Side-chain swaps in a nanobody against a Trichuris transposon polyprotein

The nanobody covered a largely helical surface of the BEL12 AG transposon polyprotein from Trichuris, where nonpolar side chains lay among charged ones. The target sequence may represent a single domain. All structures and binding effects described here, however plausible, were computed rather than measured.

Target: MTSPFTVAELDRALAACLISAQRECYPEEMSRLSSGKPLLARSKLLHLSPFIDKKGTMRAEGRIDRADLPYNARHPFILPRKHPLTDMIIDEAHRTLHHGSVEQTLCELRQQYWIPRSRQAVKKKVAR

Starting nanobody: QVQLVESGGGLVQAGGSLRLSCAASGLTGYIKLLGWFRQAPGKEREFVAAILKGDYTVYADSVKGRFTISRDNSKNTQYLQMNSLKPEDTAVYYCAAYARGPSSGSRSKLYWGQGTQVTVSS

Predicted complex (target, then binder):
Amino acid sequence: MTSPFTVAELDRALAACLISAQRECYPEEMSRLSSGKPLLARSKLLHLSPFIDKKGTMRAEGRIDRADLPYNARHPFILPRKHPLTDMIIDEAHRTLHHGSVEQTLCELRQQYWIPRSRQAVKKKVAR
Amino acid sequence: QVQLVESGGGLVQAGGSLRLSCAASGLTGYIKLLGWFRQAPGKEREFVAAILKGDYTVYADSVKGRFTISRDNSKNTQYLQMNSLKPEDTAVYYCAAYARGPSSGSRSKLYWGQGTQVTVSS
């Protein structure tokens, strides 16, 4: 017997995976932000003004000043470019669009995620 | 129909070990994520561990170093080896799978099992 998955439970699973990937790929940023310290000047994430949300996940703050966008689009989750979680997320976005174009997949991903050099990462998932 | 069946729960002394198993059936596509969640009385369900494509594993901080998730693709079965068990590990443990079922079309869903009780006595 299986039960329907709740939104809250999906969010916790996603948050755990995001935090794990972020700690692996951005350990200095995660450590400093969790301690309330500013990022070092050499950080590749400095331009995003990242912050830690209530669930402990790193998000971008300096993304677009569009008040009409949902919270996740204004403050997307920061994902590392080369990581199995990022691969899974890109694959699901592409599949959900019935194997849509690179642009359609990027548009879907931008609803929740910021991925370094995302166009290049998406191109390897899209045929044609 | 999708079925996830947990086994291996029980009563164990603190410091002991248990191995949980979860068998999945009725899934039509590649399983993208297999995992475990747990729920202690009066608490919300919390993430324990997951295994993704390429055998990438993720663990909650509270179990890291003590629990090991693995899977056997030939049997559509995943395992949670739980060592150095503590009374705070007492919970119902739920198997989960993120995959496509027979009627889900192209969309993956997260499916749950019925749970298996793990009780760790001091």

Residues were numbered sequentially along each chain, without an antibody numbering scheme. Every swap was in the binder, and each design was built from and compared with the best so far, called the reference.

The first design combined Lys32 to Tyr, Ser108 to Gly and Leu110 to Phe. Lys32, in CDR1, had formed salt bridges with target Asp91 and Glu92. In CDR3, Ser108 had hydrogen-bonded to that glutamate and Leu110 had rested on target Phe5 and Leu10. Predicted binding was equivalent to the reference. Tyr32 packed against target Met88 and Glu92, and Gly108 bonded to the latter through its backbone, perhaps offsetting the lost salt bridges.

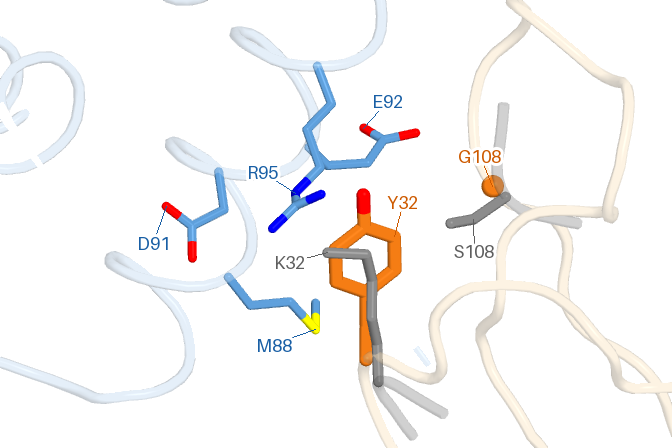
Lys32 to Tyr and Ser108 to Gly near target Met88, Asp91, Glu92 and Arg95, with old side chains gray, new ones orange and target residues blue. Throughout, dashed lines are the polar contacts of just the one model drawn; only those that persist from model to model count as bonds in the text.

The next swaps were Lys32 to Leu, Tyr56 to Arg and Tyr98 to Leu. Tyr56, in CDR2, had hydrogen-bonded to target Glu24 and His83 and lain against Pro84, while Tyr98, in CDR3, had touched target Glu92. The swaps were expected to lower affinity. No reliable pose emerged, so the cause remained unclear.

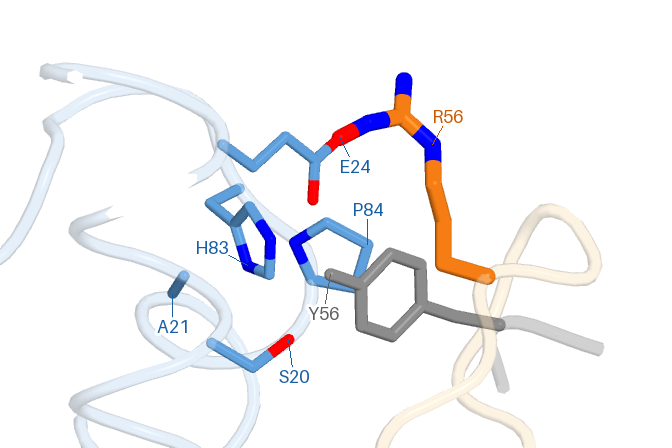
Tyr56 to Arg near target Ser20, Glu24, His83 and Pro84.

Arg100 to His, Ser106 to Leu and Tyr111 to Leu followed, all in CDR3. Arg100 had pressed against the like-charged target Arg95, and the other two had only grazed the target. Predicted affinity held. His100 hydrogen-bonded to target Arg95, but binder Lys32 and Ser108 lost polar contacts with target Glu92, possibly cancelling any benefit.

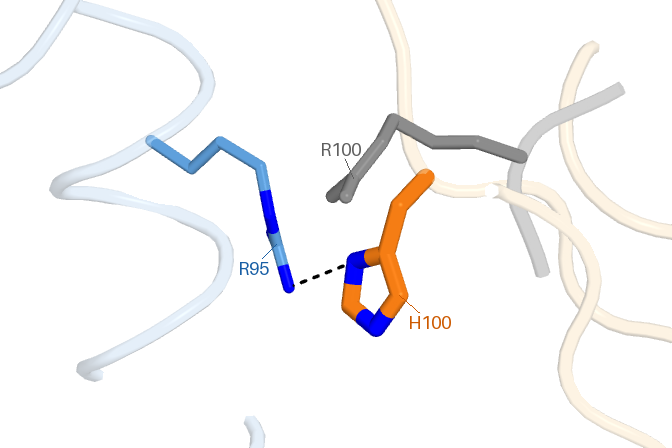
Arg100 to His beside target Arg95.

Another design combined Leu52 to Ile, Tyr98 to Asp and Arg100 to Val. Leu52, in CDR2, had packed against target Leu85, and the other two against target Glu92 and Arg95, respectively. Modelled binding improved, and this design became the reference. Ile52 reached both Leu85 and Met88 of the target, while Asp98 and Val100 made little contact. Fuller nonpolar packing and less repulsion from target Arg95 may both have contributed.

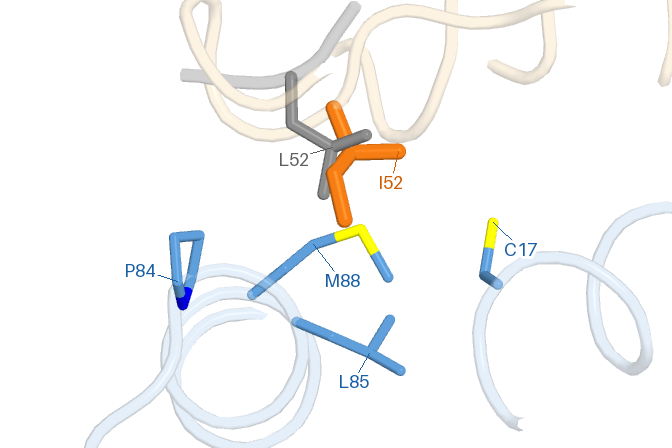
Leu52 to Ile among target Cys17, Pro84, Leu85 and Met88.

Tyr30 to His, Tyr56 to Arg and Asp98 to Tyr came next. Tyr30, in CDR1, had leaned on target Arg95, Tyr56 now also bonded to target Ser20, and Asp98 had skimmed target Leu10. By the model's reckoning, this was a far weaker binder. His30 lost steady contact and Tyr98 bonded to target Glu92. Arg56 formed a salt bridge with target Glu24 but left His83 and Pro84, suggesting that charge pairing could not replace the ring's fit.

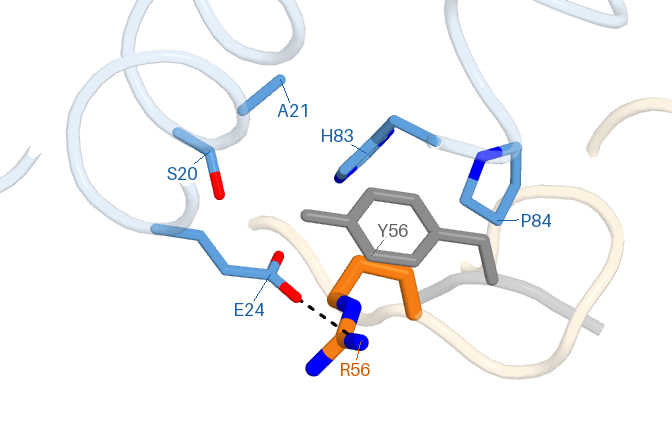
Tyr56 to Arg with target Ser20, Glu24, His83 and Pro84.

Tyr56 to Val was then combined with Lys109 to Tyr and Leu110 to Ser. Unlike the well-anchored Tyr56, Lys109 had no steady partner and Leu110 only brushed target Leu10. Predicted binding was much looser. Tyr109 found no partner, and Ser110 touched target Phe5. Val56 retained only target Pro84, and its short, nonpolar side chain could not supply tyrosine's hydrogen bonds, a likely cost.

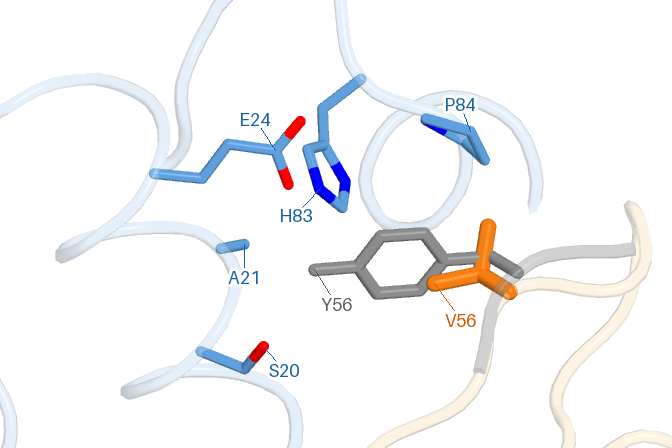
Tyr56 to Val near target Ser20, Glu24, His83 and Pro84.

The following design carried Tyr56 to Pro, Gly105 to Ala and Leu110 to Val. Tyr56 had spanned target Glu24 and His83, whereas the two CDR3 residues had scarcely met target His98 and Leu10. The swaps were expected to lower affinity sharply, and the model could not place the binder with confidence. Proline lacks the ring and hydroxyl of tyrosine and may also have strained CDR2.

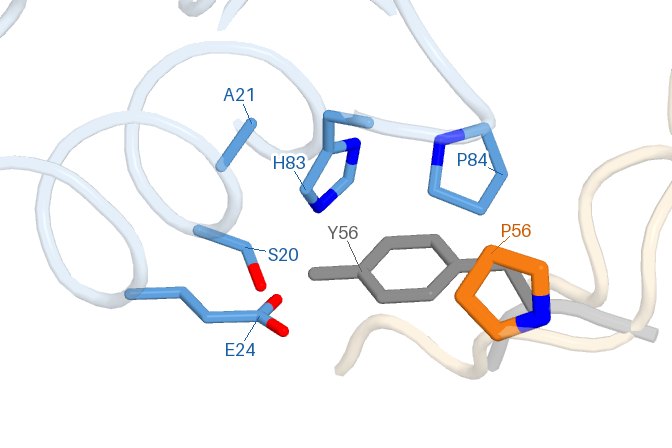
Tyr56 to Pro near target Ser20, Glu24, His83 and Pro84.

Ile52 to Val, Asp98 to Ile and Val100 to Glu altered the contact with target Leu85 and Met88 and two lightly engaged CDR3 positions. Computed affinity decreased. Glu100 gained a salt bridge with target Arg95, but Ile98 had no steady contact and Val52 lost target Leu85. Valine, one carbon shorter, probably underfilled this nonpolar site.

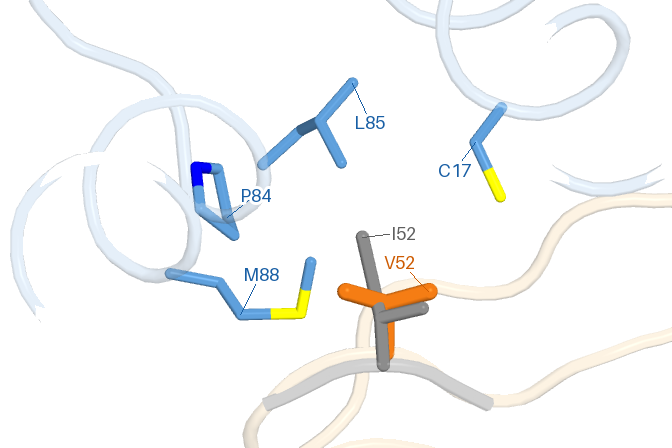
Ile52 to Val among target Cys17, Pro84, Leu85 and Met88.

The next design combined Tyr30 to Asp, Ile52 to Leu and Leu110 to Phe, at positions facing target Arg95, the Leu85 and Met88 pair, and Leu10, respectively. Predicted binding remained comparable. Asp30 lost contact, Leu52 met target Pro84 and Leu85, and Phe110 covered target Phe5 and Leu10. The added aromatic packing may have balanced the losses.

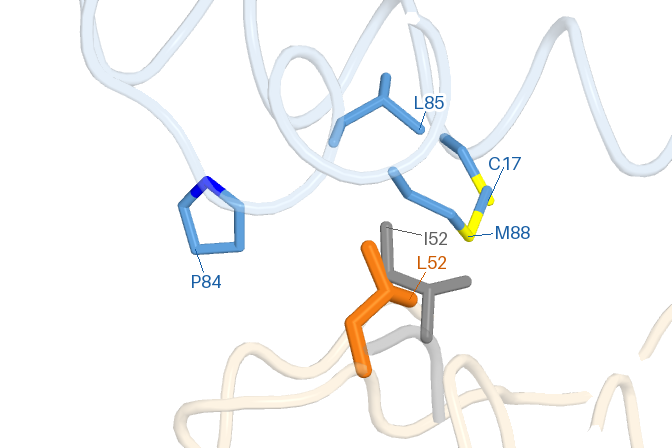
Ile52 to Leu among target Cys17, Pro84, Leu85 and Met88.

Tyr30 to Lys, Lys32 to Thr and Tyr56 to His replaced residues touching target Arg95, Met88 and Glu92, and the site around Glu24. The model judged this a weaker binder. The pose shifted, and His56 kept hydrogen bonds to target Glu24 and His83 but not Ser20. Lys30 and Thr32 made little contact, so the loss may have arisen partly in CDR1.

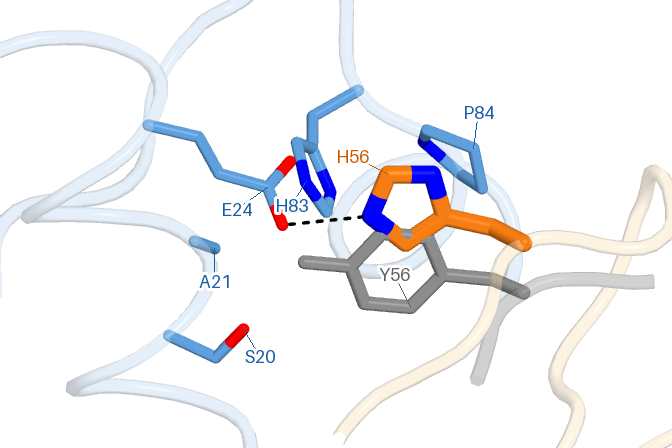
Tyr56 to His near target Ser20, Glu24, His83 and Pro84.

Gly54 to Ser, Val58 to Ala and Val100 to Arg followed. In CDR2, Gly54 had lacked a steady partner and Val58 had lain on target Ala16, Cys17 and Ser20, while Val100 had been marginal. Predicted binding was tighter, and the design became the reference. Ser54 remained unengaged, but the pose shifted and binder Leu33 and Phe37 gained packing on target Ala13, Leu14 and Leu10. The restored Arg100 now formed a salt bridge with target Asp11 instead of facing Arg95. The smaller Ala58 may have let the binder reseat, although no swap was tested alone.

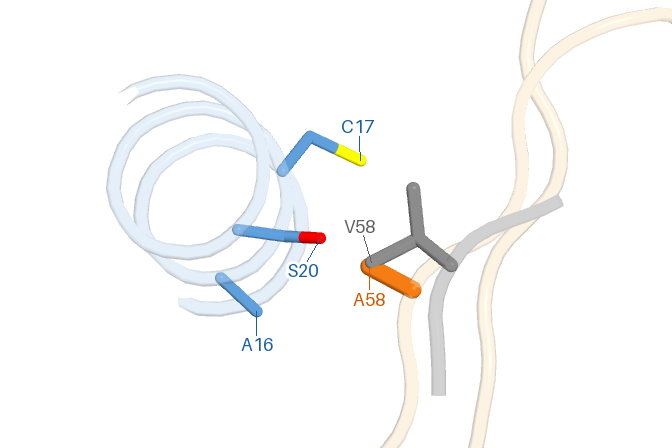
Val58 to Ala against target Ala16, Cys17 and Ser20.

Lys32 to Gln, Lys53 to Pro and Leu110 to Phe were introduced together. Lys32 had packed on target Met88 and Glu92, Lys53 had grazed that methionine, and Leu110 now covered target Val7 and Leu10. The swaps were expected to leave affinity intact. Gln32 and Phe110 kept the same partners, and a new hydrogen bond from Gln32 to target Glu92 perhaps helped offset the loss of binder Arg100's salt bridge.

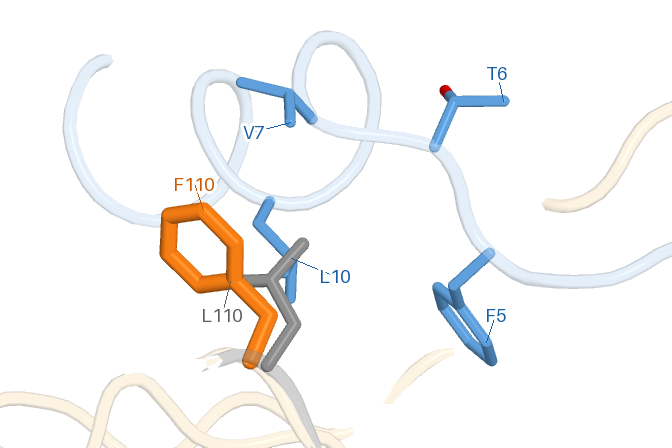
Leu110 to Phe beside target Phe5, Thr6, Val7 and Leu10.

Tyr30 to Asn, Lys32 to Leu and Lys53 to Arg changed residues lying along target Met88, Glu92 and Arg95. Modelled affinity decreased greatly. Arg53 paired with target Asp91 but approached the like-charged Lys125. Asn30 and Leu32 largely disengaged, and binder Tyr56 lost its bond to target Glu24, suggesting a broadly loosened interface.

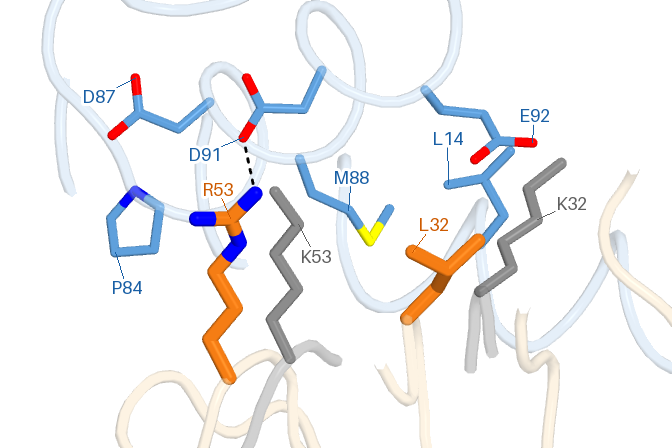
Lys53 to Arg and Lys32 to Leu near target Asp87, Met88, Asp91 and Glu92.

Ile52 to Tyr was combined with Asp98 to Met and Gly101 to His. Ile52 had packed on target Leu85 and Met88, Asp98 had met target Leu10, and Gly101 had skirted target Glu92. Predicted binding deteriorated severely, with no dependable pose. Tyrosine may have been too bulky for the nonpolar site, though the CDR3 swaps could also have been responsible.

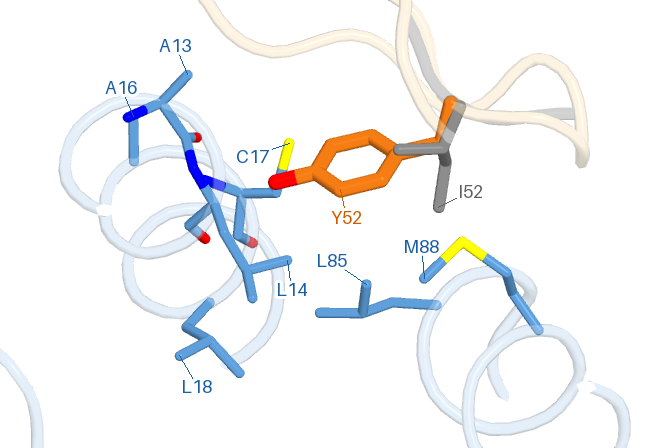
Ile52 to Tyr, laid onto the reference pose, among target Leu14, Cys17, Leu85 and Met88.

Tyr56 to Phe, Ser103 to Asn and Leu110 to Tyr were also examined. Tyr56 had hydrogen-bonded to target Ser20, Glu24 and the Ala21 backbone, Ser103 had brushed target Thr96, and Leu110 had covered target Val7 and Leu10. By the model's reckoning, this variant bound more weakly. The pose shifted, Asn103 lost contact and Tyr110 lost target Val7. Phe56 packed extensively but made no hydrogen bonds, pointing to a role for the hydroxyl.

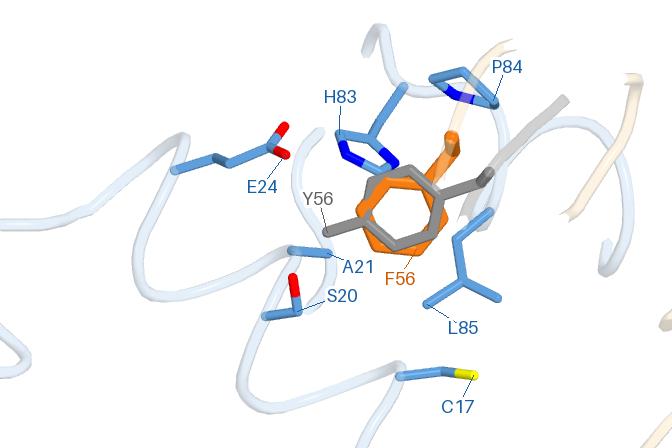
Tyr56 to Phe near target Ser20, Ala21, Glu24, His83, Pro84 and Leu85.

The best design overall carried Leu52 to Ile, Gly54 to Ser, Val58 to Ala and Tyr98 to Asp, with Arg100 restored. It was predicted to bind far better than the starting nanobody, with a confidently modelled interface.

Final nanobody: QVQLVESGGGLVQAGGSLRLSCAASGLTGYIKLLGWFRQAPGKEREFVAAIIKSDYTAYADSVKGRFTISRDNSKNTQYLQMNSLKPEDTAVYYCAADARGPSSGSRSKLYWGQGTQVTVSS

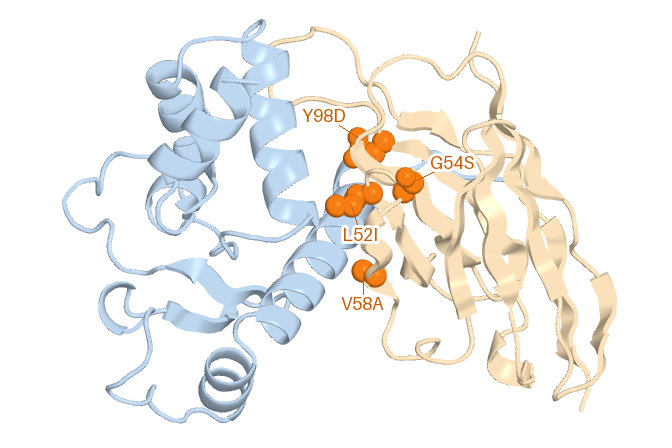
The final complex, with the target pale blue, the binder pale orange and side chains differing from the start as orange spheres.

Although swaps were always grouped, the predictions favored a binder with tyrosine at 56, both packing and hydrogen-bonding around target Ser20, Glu24 and His83. They favored isoleucine or leucine at 52 against target Leu85, a small residue at 58 over target Ala16 and Cys17, and leucine or phenylalanine at 110 near target Leu10. Binder Leu33, Phe37, Phe47 and Trp112 supplied further nonpolar cover from target Phe5 to Ala16. Position 32 accepted lysine, glutamine or tyrosine, all long and polar-tipped, beside target Met88 and Glu92. Binder Arg45 and Arg100 paired with target Glu9 and Asp11, the latter pairing depending on the pose. The predictions argued against replacing Tyr56, placing valine or tyrosine at 52, using leucine or threonine at 32, or giving up packing for a new salt bridge.